Predicted effects of residue replacements in an antibody Fv directed at a DUF6082 family protein

Phe29 of the target is the most distinctive residue of this site: a large aromatic side chain on a helix, within reach of both chains of the antibody. The target is a DUF6082 family protein from Streptomyces, and the sequence used may be one domain of it. Around Phe29 lie two kinds of surface. One is largely nonpolar, formed by Leu9, Leu13, Phe30, Met33 and Val34, with Thr12 and Ser32 among them. The other is charged, with Arg23 and Asp26 close to the light chain and Arg16 close to the heavy chain.

The target sequence is: MQLLKANQLICTLSLRDRLGFVRDGDLPFFASMVMSSDVCRRYWNRFGDLRAQEAEGNERAEHFTRVLDQAARSHPQAQTTAA

The binder is an antibody Fv, with its heavy and light variable domains called HC and LC. Residues are numbered sequentially along each chain as shown, not by an antibody numbering scheme. The starting sequences are: VH: EVQLVESGGGLVQPGGSLRLSCAASGFTGDVYFYHWVRQAPGKGLEWVASINPNINLTSYADSVKGRFTISADTSKNTAYLQMNSLRAEDTAVYYCARLEVSLLLFLLLTGLFEYWGQGTLVTVSS VL: DIQMTQSPSSLSASVGDRVTITCRASQSIYNDLAWYQQKPGKAPKLLIYSASRLYSGVPSRFSGSRSGTDFTLTISSLQPEDFATYYCQQGRLSTMLYTFGQGTKVEIK

Structure prediction before any mutation:
Amino acid sequence: MQLLKANQLICTLSLRDRLGFVRDGDLPFFASMVMSSDVCRRYWNRFGDLRAQEAEGNERAEHFTRVLDQAARSHPQAQTTAA
Amino acid sequence: EVQLVESGGGLVQPGGSLRLSCAASGFTGDVYFYHWVRQAPGKGLEWVASINPNINLTSYADSVKGRFTISADTSKNTAYLQMNSLRAEDTAVYYCARLEVSLLLFLLLTGLFEYWGQGTLVTVSS
Amino acid sequence: DIQMTQSPSSLSASVGDRVTITCRASQSIYNDLAWYQQKPGKAPKLLIYSASRLYSGVPSRFSGSRSGTDFTLTISSLQPEDFATYYCQQGRLSTMLYTFGQGTKVEIK
């Protein structure tokens, strides 16, 4: 159930971004907030590469996945080696 | 029932310091913002500072930058405002406010002050 | 720096009147505007968010609208409990910057 909600949220943000409803600076904020969730980070760990492959050839989609991927990598949980 | 209770206000001389606390109770949301909003006697509302504890992002009004620091202790459900180098024009009732971020609000991104405490008075006077 | 110019500064009205309060933003803020009511000695209360969405528990006589950078709060039929000061506020979660209008005092005529 939680991974389905993570997918729905990310797909909704992707659609809004493609339609031009995401303002300058909003996407990094969205990505940071999404990746603050353990469920969303687990989703991205499983499906992030697939979404990047699906984005190939579309500049906005490639940008969207790069911003989300950067937010996932930058999260303190991703940087912890003592876990 | 949700509640915000401010404390730490009082009388202080110019150049002095105070630390305000905002104790939150009854809130169950995972994503939220704390805000400090002040109101000088007989005047309008002025935003002071905000924090999102989820990503530890802070912001300040220009009038308080470098003098005030907002922080939060999520384990205690408490936000703080450290006020240094106080001036007479900082005299106000200081309100704590909180925004619970629902999915709808997250998609709208409109910033607002949903829940308010009753305020604590800070008087900066010789 | 976004400035919110609220008008009028005060108005007098009778119970049952239709009351309109306006805020103008100095630049486009999309729908990132909220309205608050404040009674003397009390904390403000949220009425309207995202320009036109009624907050839970707020009476339906309150409404908000937008035309470009002009925003309007309307009270369709003023009630005795509506005599208060009203504020508009702009802000966006991604910028975490917020500005209030100077307020409009609604007084009994």

In the starting model, HC Ile55 contacts target Phe29, Ser32 and Met33, while HC Asn52 and Asn54 lie against Met33. HC Phe106 reaches Leu9, Leu13, Phe30, Met33 and Val34, and the backbone of HC Leu107 hydrogen-bonds to Arg16. On the light chain, Asp32 forms a salt bridge with target Arg23, and Arg92 forms one with target Asp26.

Structures and effects on binding alike are computed, not measured: each call rests on how a structure prediction model scores the interface. Each mutant is compared with the template, meaning the best design so far, which at first is the starting design.

The interaction between the target and the HC asparagine 52 to tryptophan variant suffers greatly in the prediction. In the template, Asn52 sits in CDR-H2 and rests against target Met33. The tryptophan cannot be placed reliably by the model, so its contacts are unknown. A plausible reason is size, since a bulky indole takes the place of a small polar side chain. The starting design remains the template.

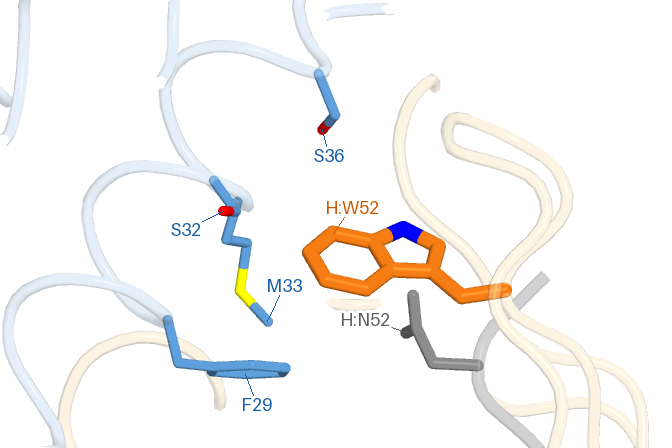
HC asparagine 52 to tryptophan, with the old side chain in gray, the new one in orange and target residues Phe29, Ser32, Met33 and Ser36 in blue. In every panel, a dashed line is a polar contact in that particular model; only those that persist from model to model count as bonds in the text.

Following HC glutamate 100 to valine, binding to the target is predicted to be enhanced. Residue 100 lies in CDR-H3 and has no steady contact with the target either before or after. The differences appear further along the loop: HC Leu103 now meets target Leu9, Met33 and Val34, while HC Phe106 gives up Leu9 and Val34, and HC Leu109 gives up Asp26. Exchanging a negative charge for a nonpolar side chain may help this leucine-rich loop settle. Val100 is carried forward in the template.

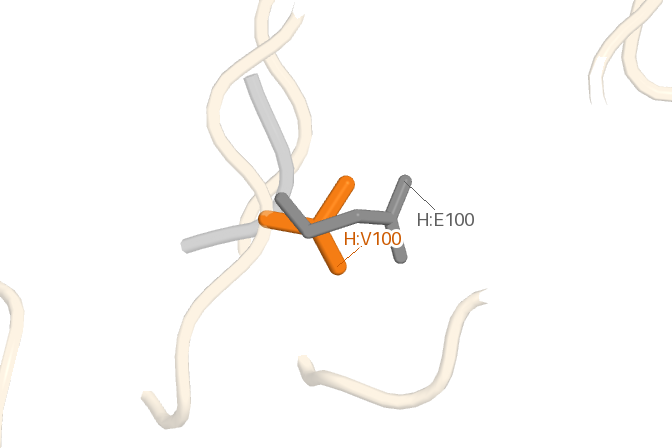
HC glutamate 100 to valine, with no target residue close enough to be drawn.

HC asparagine 52 to tryptophan, now made beside Val100, seems to diminish predicted affinity severely. Asn52 again lies against target Met33 in the template, and the tryptophan again has no trustworthy position. The same explanation, too much bulk for the space, remains reasonable. The template keeps Asn52.

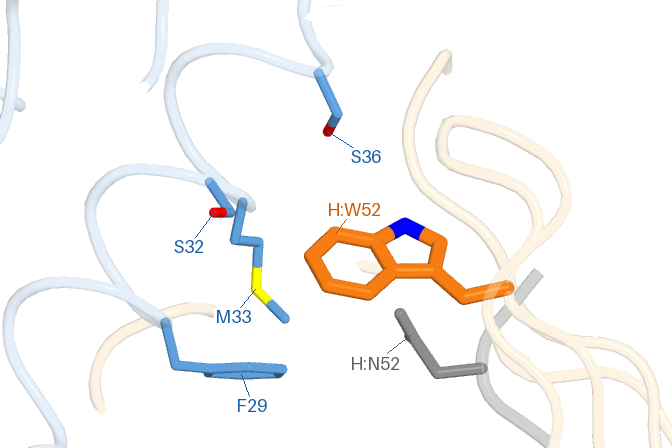
HC asparagine 52 to tryptophan in the template carrying Val100, with target residues Phe29, Ser32, Met33 and Ser36.

The interaction between the target and the HC leucine 57 to lysine variant benefits, according to the prediction. Leu57, in CDR-H2, makes a nonpolar contact with target Phe29, and Lys57 has no steady contact at all. Elsewhere, LC Arg92 gains contact with target Arg23, which is hardly an obvious advantage between two positive charges. The contacts therefore do not explain the improvement. Lys57 joins Val100 in the template.

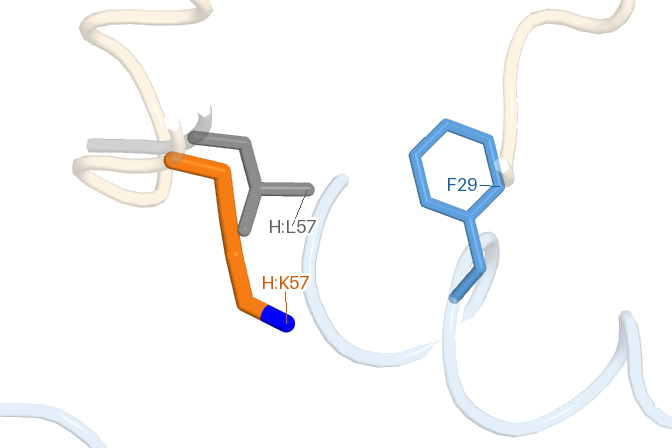
HC leucine 57 to lysine, with target residue Phe29.

Following HC asparagine 52 to tryptophan in this newer template, binding to the target is predicted to be greatly reduced. Asn52 here makes only marginal contact with target Phe29 and Met33, so little direct contact is at stake. The tryptophan once more lacks a dependable position, which fits the idea that the difficulty lies in accommodating the larger side chain. The template is unchanged.

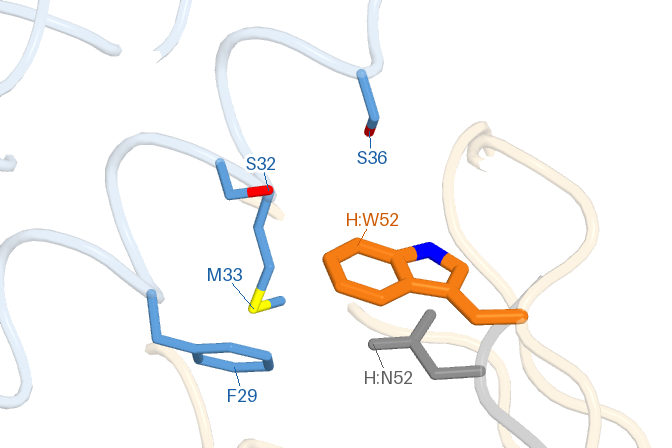
HC asparagine 52 to tryptophan in the template carrying Val100 and Lys57, with target residues Phe29, Ser32, Met33 and Ser36.

HC leucine 105 to aspartate seems to diminish affinity in the prediction, by a plain rather than a large margin. Residue 105 is in the middle of CDR-H3, and neither leucine nor aspartate has a steady contact with the target. The contacts do not account for the loss. The template keeps Leu105.

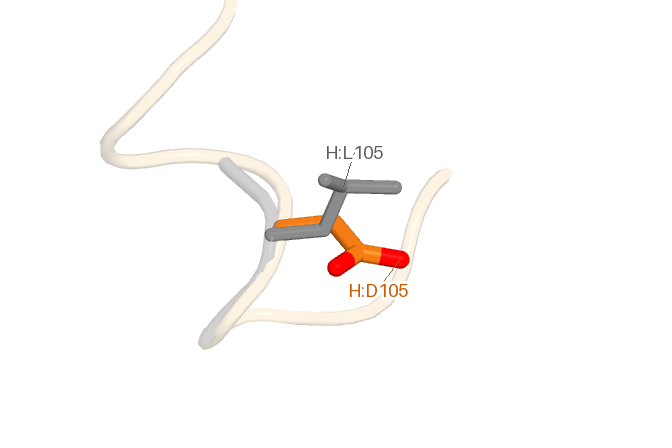
HC leucine 105 to aspartate, with no target residue close enough to be drawn.

The interaction between the target and the variant combining HC asparagine 52 to tryptophan, HC phenylalanine 113 to lysine and LC arginine 53 to isoleucine suffers greatly in the prediction. This time Trp52 is placed, and it touches target Phe29, Ser32 and Met33, more than Asn52 does. Its neighbors pay for this: HC Val31 and Asn54 lose Met33, and HC Ile55 loses Phe29, although HC Phe33 gains Phe29, HC Asn54 gains Ser36 and HC Val101 gains Met33. Residues 113 and 53 have no steady target contact before or after. The bulky ring probably crowds its neighbors, but the three replacements are not separated here. None is carried forward.

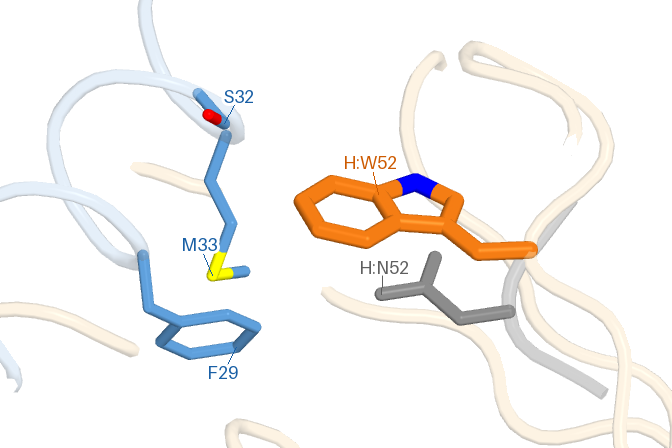
HC asparagine 52 to tryptophan from the triple mutant, with target residues Phe29, Ser32 and Met33.

Following LC leucine 97 to proline, binding to the target is predicted to be greatly reduced. Leu97 belongs to CDR-L3 but has no steady contact with the target, and the proline cannot be positioned with confidence. Proline restricts the backbone, so the replacement may disturb the shape of the loop rather than remove a contact. The template keeps Leu97.

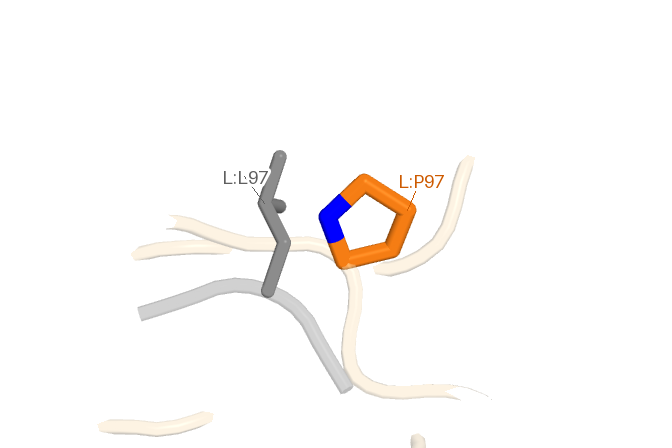
LC leucine 97 to proline, with the variant laid onto the earlier design's pose and no target residue close enough to be drawn.

LC arginine 92 to glycine seems to diminish predicted affinity severely. In the template, Arg92 forms a salt bridge with target Asp26 while also lying against the like-charged target Arg23. Glycine has no side chain and keeps no steady contact with either. The likely reason is the lost salt bridge, whose value appears to exceed any relief from the neighboring positive charge. Arg92 stays in the template.

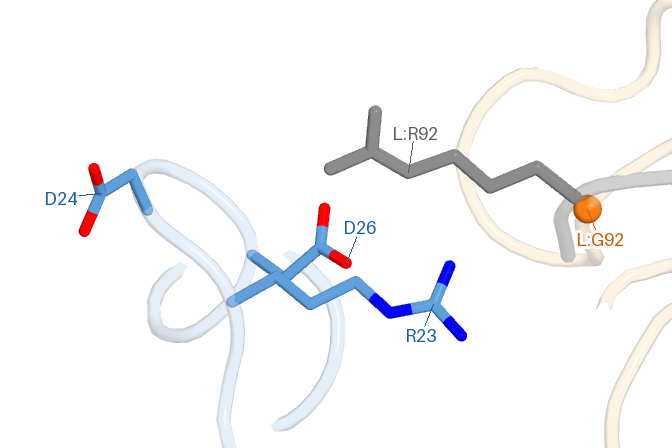
LC arginine 92 to glycine, with target residues Arg23, Asp24 and Asp26.

The interaction between the target and the variant combining HC asparagine 52 to tryptophan, HC asparagine 56 to glycine and HC leucine 112 to isoleucine suffers greatly in the prediction. Before replacement, Asn52 has slight contact with target Phe29 and Met33, and residues 56 and 112 have none that is steady. Afterward, none of the three new residues has a reliable position. Trp52 has accompanied a large loss each time so far, but the shares of Gly56 and Ile112 cannot be judged. The template is kept as it was.

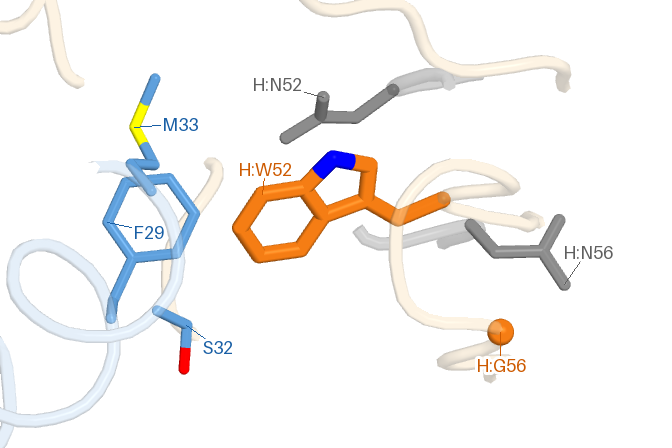
HC asparagine 52 to tryptophan and asparagine 56 to glycine, with target residues Phe29, Ser32 and Met33.

Following HC leucine 103 to methionine, binding to the target is predicted to be essentially unaltered. Leu103 contacts target Leu9, Met33 and Val34, and Met103 retains the first two while losing Val34. Both side chains are nonpolar and of similar size, which probably explains the small effect. The template retains Leu103.

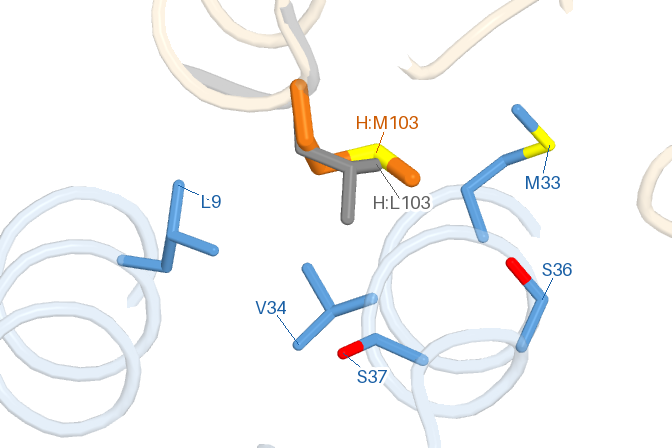
HC leucine 103 to methionine, with target residues Leu9, Met33, Val34, Ser36 and Ser37.

The combination of HC leucine 105 to aspartate, HC phenylalanine 113 to lysine and LC glycine 91 to tryptophan seems to leave predicted affinity roughly intact. None of these positions has a steady target contact before or after. Nearby, HC Leu107 exchanges Thr12 for Leu9 and Val34, and HC Leu108 exchanges Arg16 for Thr12. Aspartate 105 alone is predicted to be harmful in this same template, so its companions may offset it, though the contacts do not show how. None of the three is carried forward.

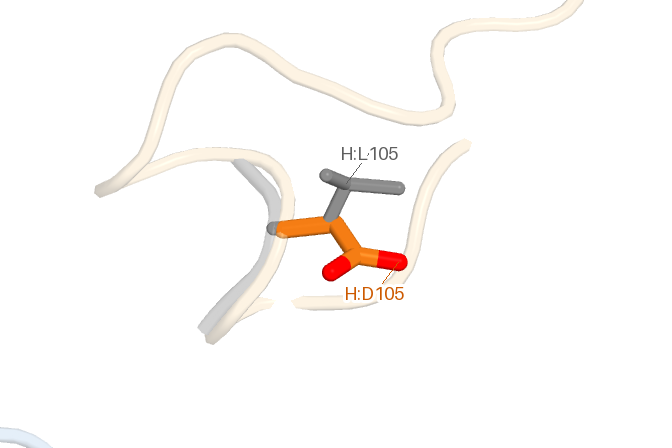
HC leucine 105 to aspartate from the triple mutant, with no target residue close enough to be drawn.

The interaction between the target and the HC leucine 107 to isoleucine variant suffers in the prediction, to a plain degree. Leu107 contacts target Thr12, Leu13 and Phe30, and its backbone hydrogen-bonds to Arg16. Ile107 keeps all of these and adds contact with Leu9 and with the side chain of Arg16. A count of contacts would thus suggest the opposite result. Isoleucine is branched closer to the backbone, and that difference in shape may matter here. Leu107 stays.

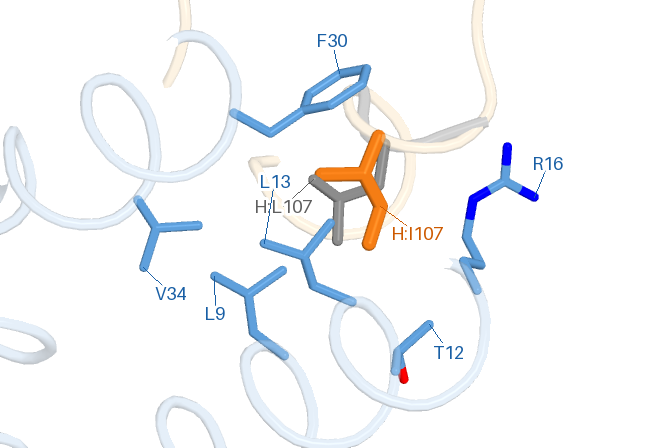
HC leucine 107 to isoleucine, with target residues Leu9, Thr12, Leu13, Arg16, Phe30 and Val34.

Following HC isoleucine 55 to phenylalanine, binding to the target is predicted to be greatly reduced. Ile55 touches target Phe29, Ser32 and Met33. Phe55 keeps the serine and methionine, gains Ser36 and loses Phe29, while HC Leu107 picks up Leu9 and Val34. The larger ring probably fits less well beside Phe29 than the compact isoleucine does. The template retains Ile55.

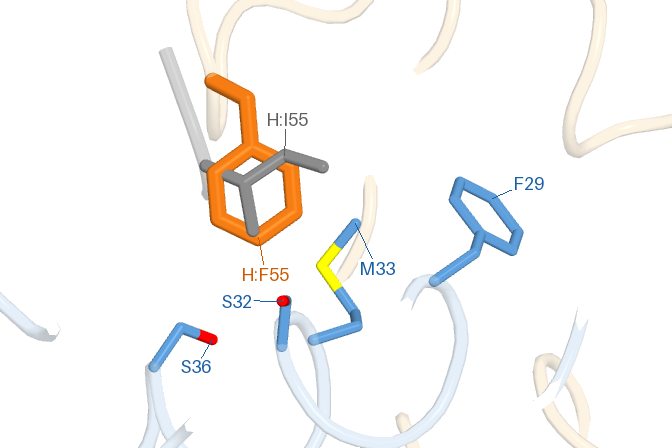
HC isoleucine 55 to phenylalanine, with target residues Phe29, Ser32, Met33 and Ser36.

The combination of HC phenylalanine 106 to leucine, HC leucine 108 to phenylalanine and LC isoleucine 29 to valine seems to enhance affinity in the prediction. Phe106 contacts target Phe29, Phe30 and Met33, whereas Leu106 keeps only Met33. Phe108 retains the contact of Leu108 with Arg16 and adds Thr12, and HC Leu107 gains Leu9. LC residue 29 grazes target Arg23 in either form. The larger surface of Phe108 may contribute, but the three replacements are not isolated. All three enter the template alongside Val100 and Lys57.

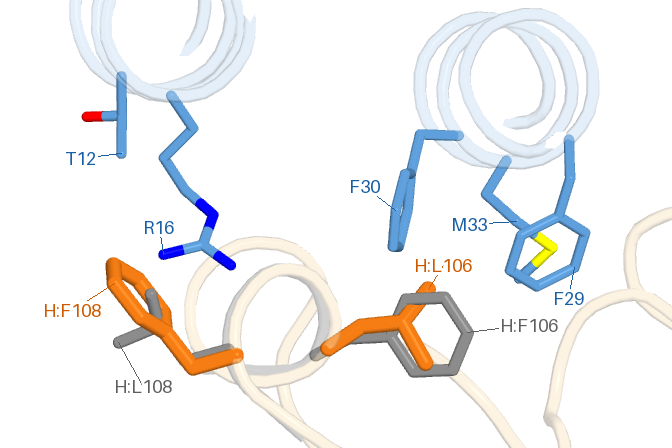
HC phenylalanine 106 to leucine and leucine 108 to phenylalanine, with target residues Thr12, Arg16, Phe29, Phe30 and Met33.

The interaction between the target and the HC asparagine 52 to tryptophan variant of this template suffers greatly in the prediction. Trp52 has a defined position and contacts both Phe29 and Met33 of the target, where Asn52 contacts only Met33. In exchange, HC Val31 and Asn54 lose Met33, and HC Ile55 loses Phe29. As a single replacement, this supports the inference that tryptophan gains its contacts by crowding out its neighbors. Asn52 remains.

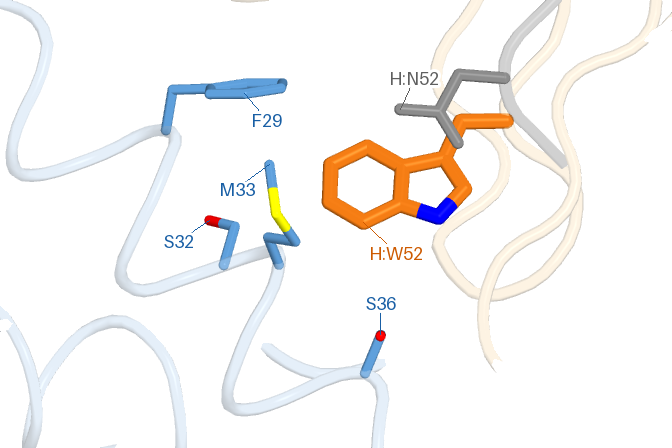
HC asparagine 52 to tryptophan in the template carrying Leu106, Phe108 and LC Val29, with target residues Phe29, Ser32, Met33 and Ser36.

Following LC glycine 91 to tryptophan, binding to the target is predicted to be greatly reduced. Gly91 has no steady target contact, and Trp91 only grazes Arg23. Around it, LC Ser94 loses both its hydrogen bond to Asp26 and its contact with Phe29, and LC Asp32 comes close to the like-charged Asp26. LC Leu93 gains Asp26 and HC Phe33 gains Phe29. The added bulk probably disturbs CDR-L3 in this template. Gly91 is kept.

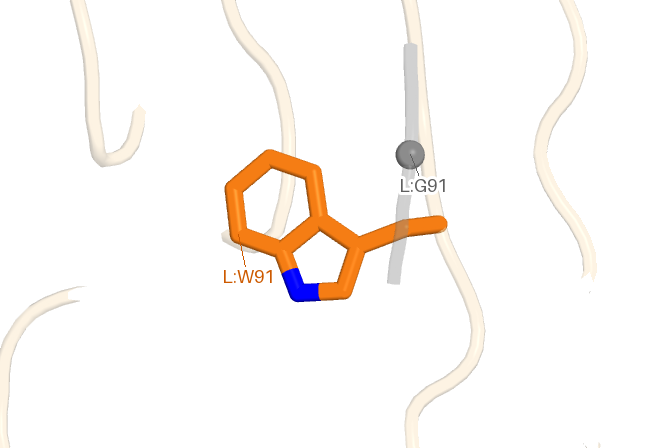
LC glycine 91 to tryptophan, with no target residue close enough to be drawn.

The combination of HC leucine 105 to aspartate, HC leucine 106 to phenylalanine and LC valine 29 to isoleucine seems to leave predicted affinity about the same. Phe106 recovers contact with target Phe29 and Phe30 and keeps Met33, and HC Asn54 gains a hydrogen bond to Ser36. Asp105 still has no steady contact, and LC residue 29 still only grazes Arg23. The added contacts bring no clear predicted gain, perhaps because Asp105 offsets them, but the combination cannot settle this. The template stands.

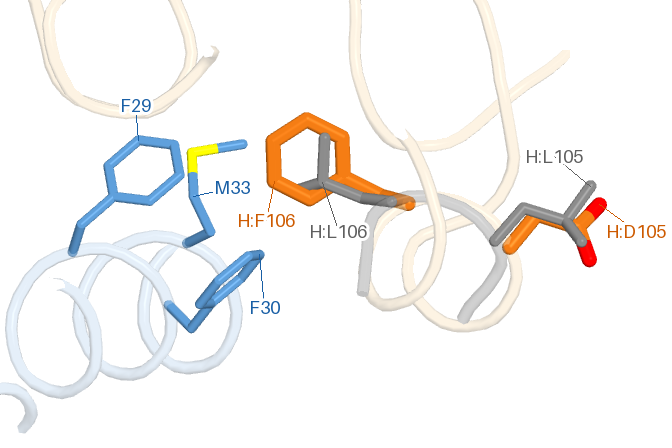
HC leucine 106 to phenylalanine and leucine 105 to aspartate, with target residues Phe29, Phe30 and Met33.

The best design overall is therefore the template carrying HC Lys57, Val100, Leu106 and Phe108 with LC Val29, and it is predicted to be far better than the starting design. Its sequences are: VH: EVQLVESGGGLVQPGGSLRLSCAASGFTGDVYFYHWVRQAPGKGLEWVASINPNINKTSYADSVKGRFTISADTSKNTAYLQMNSLRAEDTAVYYCARLVVSLLLLLFLTGLFEYWGQGTLVTVSS VL: DIQMTQSPSSLSASVGDRVTITCRASQSVYNDLAWYQQKPGKAPKLLIYSASRLYSGVPSRFSGSRSGTDFTLTISSLQPEDFATYYCQQGRLSTMLYTFGQGTKVEIK

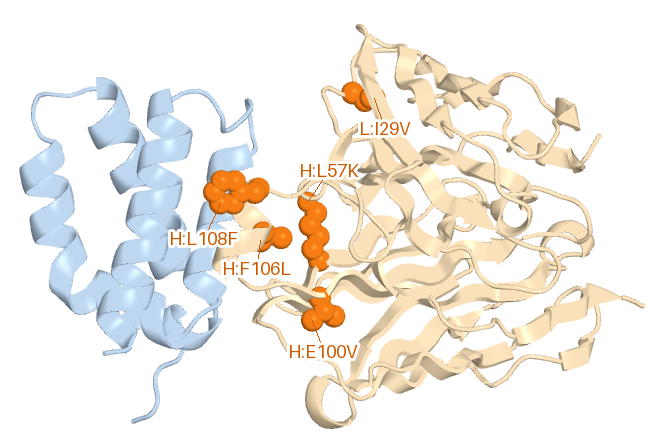
The whole final complex, with the target in pale blue, the binder in pale orange and the side chains that differ from the start as orange spheres.

Taken together, the predictions favor a binder that presents compact nonpolar side chains to target Phe29 and Met33. HC Ile55 serves this role, and phenylalanine there is predicted to be much worse. HC position 52 favors a small polar residue: tryptophan accompanies a large predicted loss in every mutant that contains it, even when it touches more of the target. In CDR-H3, position 103 accepts leucine or methionine against Leu9 and Met33, whereas position 107 favors leucine over isoleucine, with its backbone bonded to Arg16. Phenylalanine at 108 reaches Thr12 and Arg16 in the best design, but its own contribution is unproven, as is the choice between leucine and phenylalanine at 106.

On the light chain, the predictions favor arginine at 92 to pair with target Asp26. Asp32, paired with target Arg23, and Ser94, bonded to Asp26, look like suitable partners, though neither is tested by replacement. Positions without direct contact also matter. Lysine at HC 57 and valine at HC 100 are each predicted to help, while proline at LC 97 is best avoided. Aspartate at HC 105 and tryptophan at LC 91 are each predicted to be harmful alone, yet roughly neutral in combinations, so caution there depends on context. Above all, added bulk or added contacts are not in themselves a predicted advantage at this site.